# Designing a minibinder for human phosphopantothenoylcysteine decarboxylase

Our target is human phosphopantothenoylcysteine decarboxylase: MEPKASCPAAAPLMERKFHVLVGVTGSVAALKLPLLVSKLLDIPGLEVAVVTTERAKHFYSPQDIPVTLYSDADEWEIWKSRSDPVLHIDLRRWADLLLVAPLDANTLGKVASGICDNLLTCVMRAWDRSKPLLFCPAMNTAMWEHPITAQQVDQLKAFGYVEIPCVAKKLVCGDEGLGAMAEVGTIVDKVKEVLFQHSGFQQS

Our starting minibinder is: GITKEQLRELIRRVMKSRDKKEAIKEFLDDFGFTVEDILNSPPATVALVAAVIFGLDITEDDVDYMWKHLSYKNEKRIQFLKDYLN

The predicted pose of the binder on its target:
Amino acid sequence: MEPKASCPAAAPLMERKFHVLVGVTGSVAALKLPLLVSKLLDIPGLEVAVVTTERAKHFYSPQDIPVTLYSDADEWEIWKSRSDPVLHIDLRRWADLLLVAPLDANTLGKVASGICDNLLTCVMRAWDRSKPLLFCPAMNTAMWEHPITAQQVDQLKAFGYVEIPCVAKKLVCGDEGLGAMAEVGTIVDKVKEVLFQHSGFQQS
Amino acid sequence: GITKEQLRELIRRVMKSRDKKEAIKEFLDDFGFTVEDILNSPPATVALVAAVIFGLDITEDDVDYMWKHLSYKNEKRIQFLKDYLN
């Protein structure tokens, strides 16, 4: 059987690139997705694909995403055209690193409790915990300050996932508070750290 | 049309208001705009007005970024605003 058509295009034999899967969820911070992808692609040896939730689609222009963009409908289409494919398993196998940016409150809760009801949460539910997963929380300050948020973040960290902490920002209304996604540069720097620490991908 | 600075003022009013629809209508009256002026605005205006109605936090950096970079005008968002404001 030929490689599955829905998998990101990769050069499996001659040049083994480091595969970053970016998960994007429904926060205003999702507007940064095109910039984040662009900055990741500037890193030599990286290949990027994106998995989006439906709610995230409100915040970016699909034509500005220059890599493969998977949504829930793609898993259905693959199922119809193949007898055995499971897209979220293919994606977790393809990815060397999963970067969830932004991780909204809704998806945080699902992942912490093991709910997998869309493509991204299924990838996360099946994630190979020997591989890095970085998550970048983003939610309004009231949700960030709710006691359950800290418990859920701690649960993800107990799974072995790495938090890129949210930052304080001043809102248009004048209020200040935590809950804004980390700067894109901070996220990209963390990906570079992970790439360097996983020199096995570069050596092996 | 509605300027970036006027959009900031609209967002500020809505974020502080107990009645979001009324805040939007008062803004429109104060600045001499109609609902159609919002609907025909650049994509950033449509997206941010919808976001603030949904109760999402919006920063100054979000406004600047979207104003500069968002080019896609989502028809579902336009229809939502039509229904909400009429």
């Amino acid at each position: 059987m030929e490689p599955k058509a829905s998998c990101p295009a990769a050069a499996p034999l001659m040049e083994r690139k480091f595969h970053v899967l970016v998960g994007v969820t429904g926060s205003v911070a999702a507007l940064k997705l095109p910039l984040l992808v662009s900055k990741l692609l500037d890193i030599p040896g990286l290949e990027v694909a994106v998995v989006t939730t439906e709610r995230a689609k409100h915040f970016y222009s699909p034509q500005d995403i220059p890599v493969t963009l998977y949504s829930d409908a793609d898993e259905w289409e693959i199922w119809k055209s193949r007898s055995d494919p499971v897209l979220h398993i293919d994606l977790r196998r393809w990815a060397d690193l999963l970067l969830v940016a932004p991780l909204d409150a809704n998806t945080l809760g699902k992942v912490a409790s093991g709910i997998c009801d869309n493509l991204l949460t299924c990838v996360m539910r099946a994630w190979d915990r020997s591989k890095p997963l970085l998550f970048c929380p983003a939610m309004n300050t009231a949700m960030w300050e709710h006691p359950i948020t800290a418990q859920q973040v701690d649960q993800l960290k107990a799974f072995g996932y790495v938090e890129i902490p949210c930052v304080a920002k001043k809102l248009v209304c004048g209020d200040e508070g935590l809950g804004a996604m980390a700067e894109v540069g901070t996220i990209v720097d963390k990906v570079k750290e992970v790439l360097f620490q996983h020199s096995g991908f570069q050596q092996s | 049309g509605i300027t970036k600075e006027q959009l900031r003022e609209l967002i500020r009013r809505v974020m502080k208001s107990r009645d979001k629809k009324e805040a939007i209508k008062e803004f429109l009256d104060d600045f001499g705009f109609t609902v159609e002026d919002i609907l025909n605005s650049p994509p950033a205006t449509v997206a941010l007005v919808a976001a603030v109605i949904f109760g999402l936090d919006i920063t100054e950096d979000d406004v600047d970024y979207m104003w500069k970079h968002l080019s896609y005008k989502n028809e579902k968002r336009i229809q939502f605003l039509k229904d909400y404001l009429n």

None of these binders has been made or tested; every structure and every effect on binding is a prediction.

## Around target H58 and V28

We begin with three changes to the binder, K68E, Y72E and R77N, and get a better predicted binder, which we keep. Binder N77 still hydrogen-bonds to target H58, though it loses arginine's bond to the backbone. Binder E72 gives up tyrosine's contact with target P62 and only grazes S61, while position 68 has no steady partner either way. Binder E60 newly meets target K170, but the contacts offer no clear explanation.

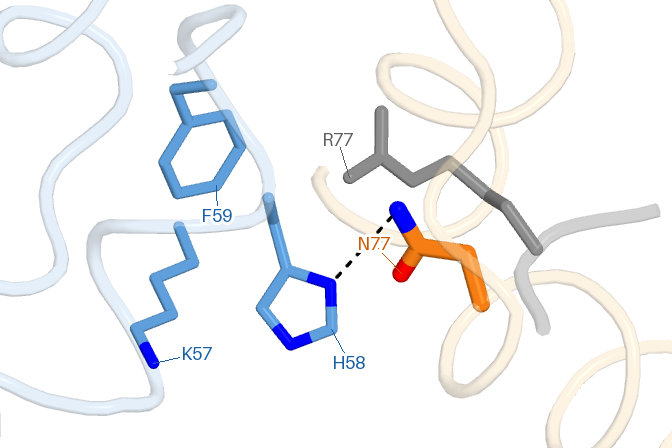
R77N beside target K57, H58 and F59, with the old side chain gray, the new one orange and target residues blue. Only one of the repeated predictions is pictured each time, with dashes for its possible hydrogen bonds; some don't hold up in repeat predictions, and the text doesn't count them.

On top of that we try I53V, F54L, L56N and K76R. Predicted affinity increases greatly, and all four stay. Where binder L56 lay against target V28 and F59, asparagine touches V28 and hydrogen-bonds to its backbone, plausibly fixing the loop in place. Binder L54 now meets target H58, and R76 keeps lysine's salt bridge to target E54 while reaching K57 and H58. Binder position 53 makes no steady contact. We cannot divide the credit among these changes.

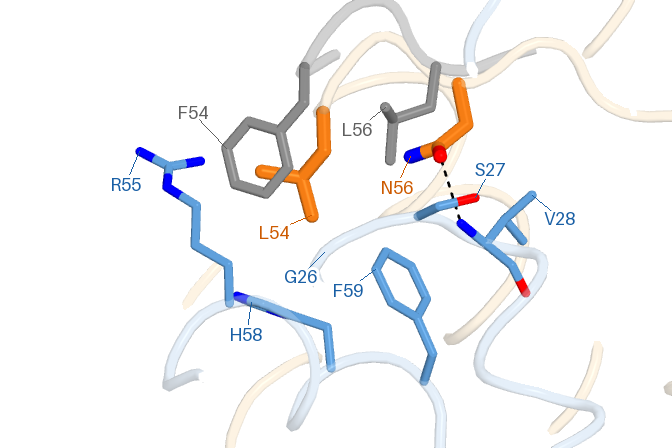
L56N and F54L near target V28, H58 and F59.

## Along target T141 and K169 to C173

With R8W, D57N and N77Q, the design is predicted to bind worse, so we set them aside. Binder W8 rests against target V172, but N57 loses aspartate's hydrogen bond to the backbone of target T141, and Q77 loses the bond to target H58's side chain. A carboxylate is a strong hydrogen-bond acceptor, which may be why aspartate suits position 57.

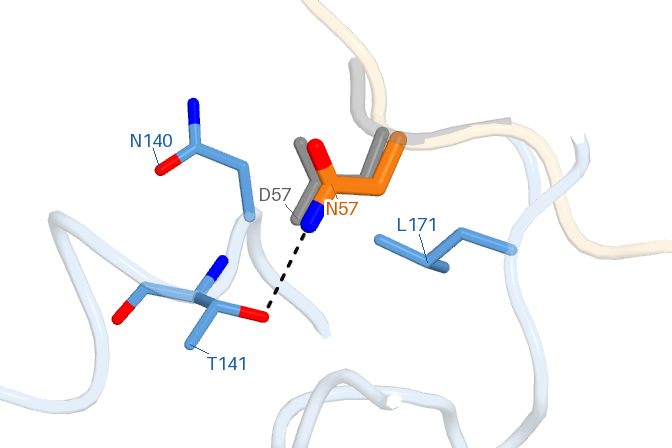
D57N with target N140, T141 and L171.

Next come I11Y, K16V and T59F. Predicted affinity is about the same, and the best design so far stands. Like threonine, binder F59 touches target K169, and its ring extends to L171, G177 and A180. Meanwhile, binder position 11 shifts from target V172 to C173, and binder positions 15 and 16 lose their hold on that stretch. Gains and losses may simply cancel.

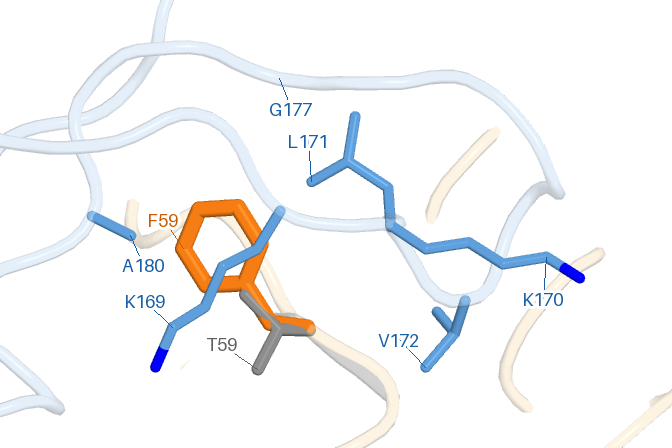
T59F among target K169, L171, G177 and A180.

## From target E54 to S61

The step combining G55N, T59G, R76Y and N77S is predicted to bind about equally well and is not kept. Binder Y76 replaces the salt bridge to target E54 with a hydrogen bond, and G59 only brushes target K169. Binder S77 preserves the hydrogen bonds to target H58, as a small hydroxyl can. Binder position 55 bonds to target N140 through its own backbone, which either residue supplies.

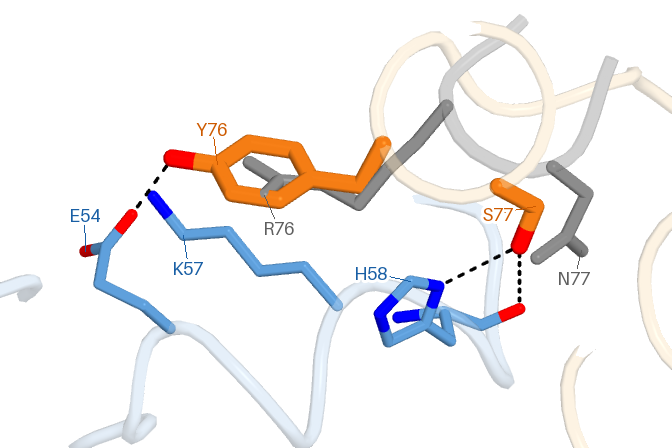
R76Y and N77S facing target E54, K57 and H58.

Now consider M66A with N74L. Predicted affinity increases, making this the best design so far. Binder N74 hydrogen-bonded to the backbone of target K57 and Y60; leucine instead lies against target H58, Y60 and S61. Covering those rings may be worth more than bonds that water could also provide. Binder A66 largely withdraws from target L31, which binder L70 now touches.

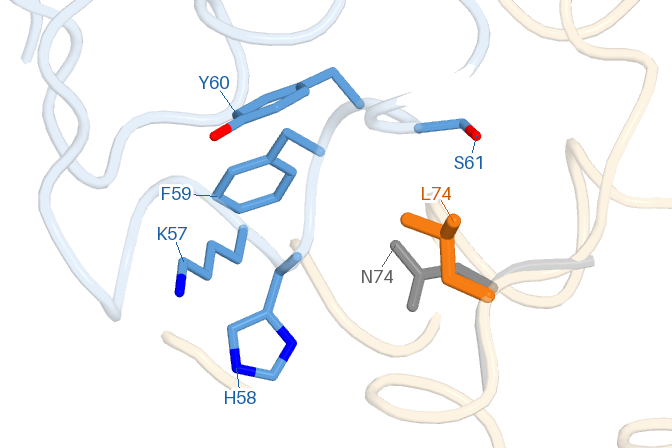
N74L beside target K57, H58, Y60 and S61.

## The target surface from V28 to L35

From there, L48Y and L70Y give a far poorer predicted binder, and both leucines stay. Binder Y48 presses against target V28 and L31, which leucine only skimmed. Binder Y70 leaves target L31 and hydrogen-bonds to the backbone of H58, F59 and Y60. The salt bridge between binder D61 and target K32 also disappears. Despite the new bonds, the larger rings may disturb how the binder sits.

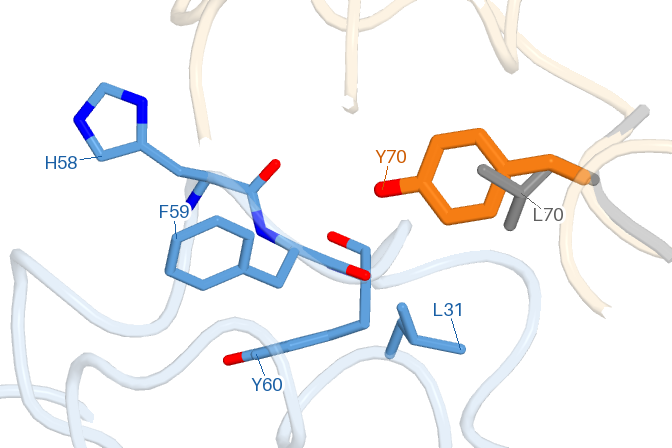
L70Y with target L31, H58, F59 and Y60.

What about N56F, T59S and A66M? Predicted affinity decreases, and we drop them. Binder F56 spreads over target G26, S27, V28 and F59, but its ring cannot make asparagine's hydrogen bond to the V28 backbone. Next door, binder D57 gains a bond to target N140 and loses one to T141. Binder S59 still meets target K169, and M66 regains target L31, so the altered loop bonding is a plausible, unproven cause.

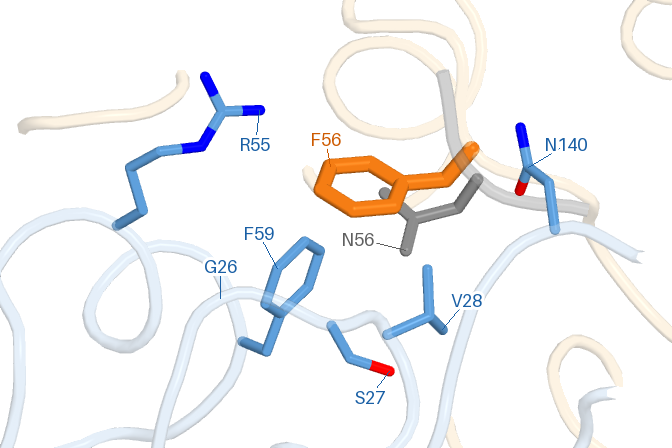
N56F near target G26, S27, V28 and F59.

We turn to L54H, Y65M and N77S, which yield a poorer predicted binder and are left behind. Binder H54 scarcely reaches target H58, and M65 keeps target K32 but loses tyrosine's contact with L31. Binder L70 also comes away from target L31. Since binder S77 again holds its hydrogen bonds to target H58, lost nonpolar contact seems the likelier reason.

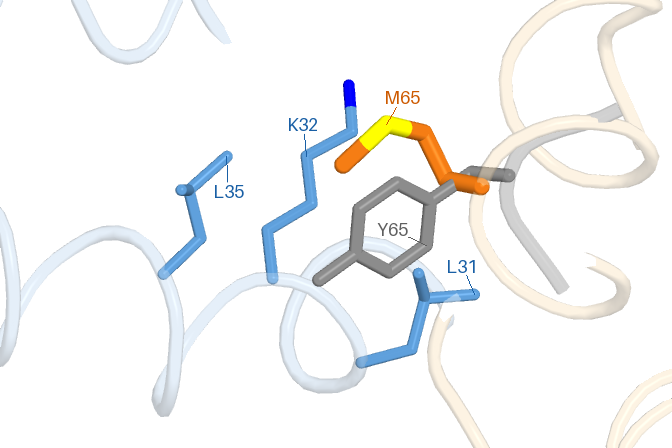
Y65M alongside target L31, K32 and L35.

## Near target C173

When we introduce R12F, L48V and T59L, predicted affinity decreases, so none carries forward. Binder F12 adds target V172 to its contact with C173, and L59 adds target A180 to K169. However, binder V48 has no steady partner, binder L70 leaves target L31, and binder D61 loses its salt bridge to target K32. Extra hydrophobic contact on one side may not repay losses on the other.

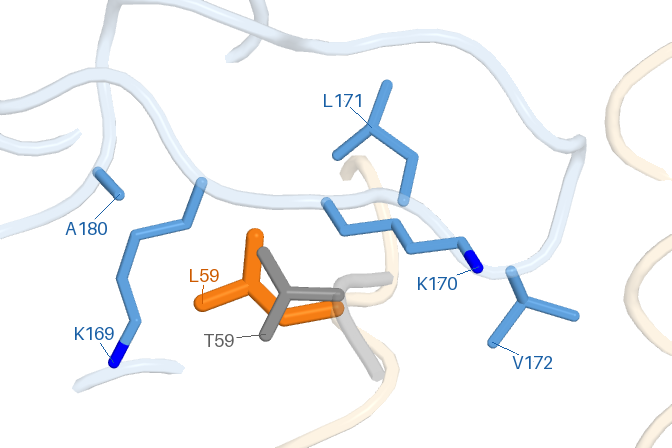
T59L among target K169, L171 and A180.

Pairing K16R with R76E leaves predicted affinity essentially unchanged, and we stay with the best design so far. Binder R16 adds a hydrogen bond to the backbone of target C173. Binder E76 still touches target H58 but loses the salt bridge to E54. Either that bridge matters little or the new bonding compensates.

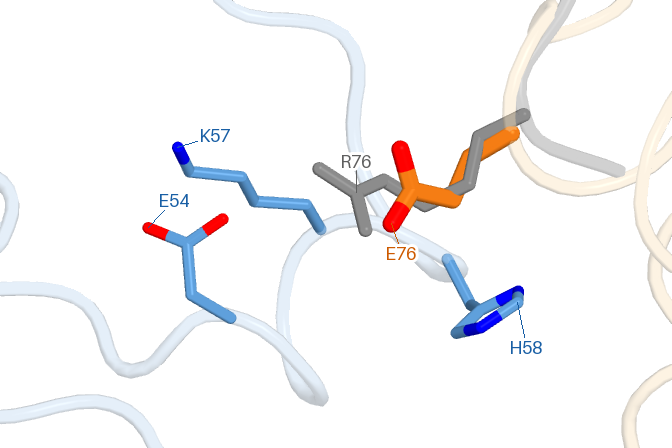
R76E opposite target E54, K57 and H58.

## The rings of target H58 and Y60

Take L54F, T59S, L74N and R76E together: the design is predicted to bind worse and is discarded. Binder N74 recovers its bonds to the target backbone but gives up leucine's cover of target Y60 and S61, and E76 again lacks the salt bridge. Binder F54 touches target H58 and F59 while binder F80 leaves H58; S59 keeps target K169. Several explanations are possible here.

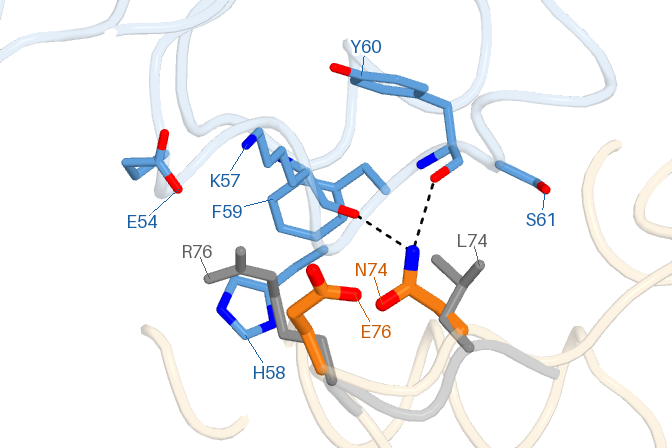
L74N and R76E with target E54, K57, H58 and Y60.

L74N and R76E on their own also make a poorer predicted binder, which we do not keep. Binder N74 again trades nonpolar contact for bonds to the backbone of target K57 and Y60. Because R76E was tolerated alongside K16R, losing leucine is the likelier cause. The comparison is imperfect, though: here binder E76 sits near the like charge of target E54, and binder K16 leaves target C173.

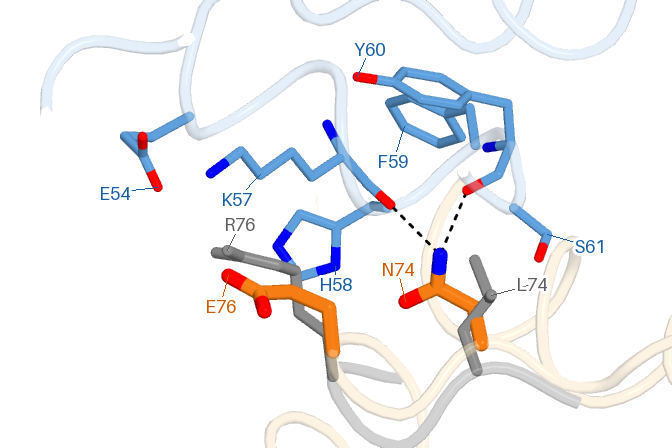
L74N and R76E near target E54, H58, Y60 and S61.

With N56I, Y65W, L74M and R76T, predicted affinity decreases, and the changes are dropped. Binder M74 keeps leucine's partners, and W65 adds target L35 and a bond to the L31 backbone. But binder T76 loses the salt bridge to target E54, and I56, though touching target V28 and F59, loses the backbone hydrogen bond. Once more, a nonpolar residue at 56 accompanies the poorer prediction.

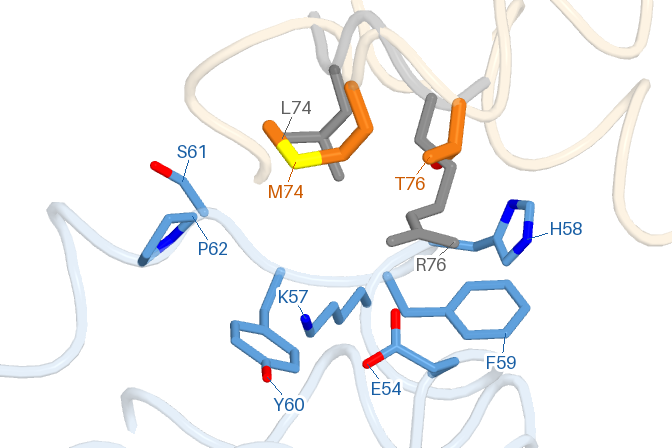
L74M and R76T beside target E54, H58, Y60 and S61.

## The whole interface

The best design overall carries I53V, F54L, L56N, M66A, K68E, Y72E, N74L, K76R and R77N. Its modelled interface is confident, and it is predicted to bind far better than the start.

Its sequence is: GITKEQLRELIRRVMKSRDKKEAIKEFLDDFGFTVEDILNSPPATVALVAAVVLGNDITEDDVDYAWEHLSEKLERNIQFLKDYLN

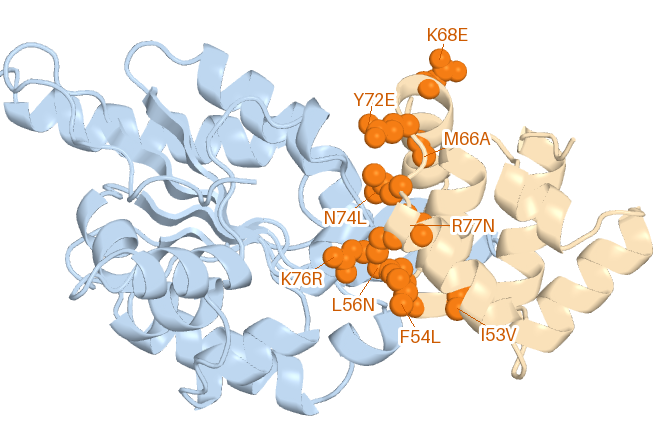
The final complex, with the target pale blue, the binder pale orange and side chains that differ from the start as orange spheres.

So what does this target want? Our changes came in groups, so each preference is an inference. The predictions favor short hydrogen-bonding side chains in the binder's central loop: N56 for the backbone of target V28, and D57 for target T141. Around target H58, they favor leucines at binder positions 54 and 74, the latter also covering target Y60, with a small polar residue at 77. Positive charge at binder position 76 looks negotiable.

The favored design also holds binder Y65 and L70 against target L31, pairs binder D61 with target K32, and lays binder I11, R12, M15 and K16 along target L171 to C173. The predictions argue against nonpolar residues at binder position 56, asparagine at 74, and tyrosines at 48 and 70 together. Larger side chains often touch more of this target without increasing predicted affinity.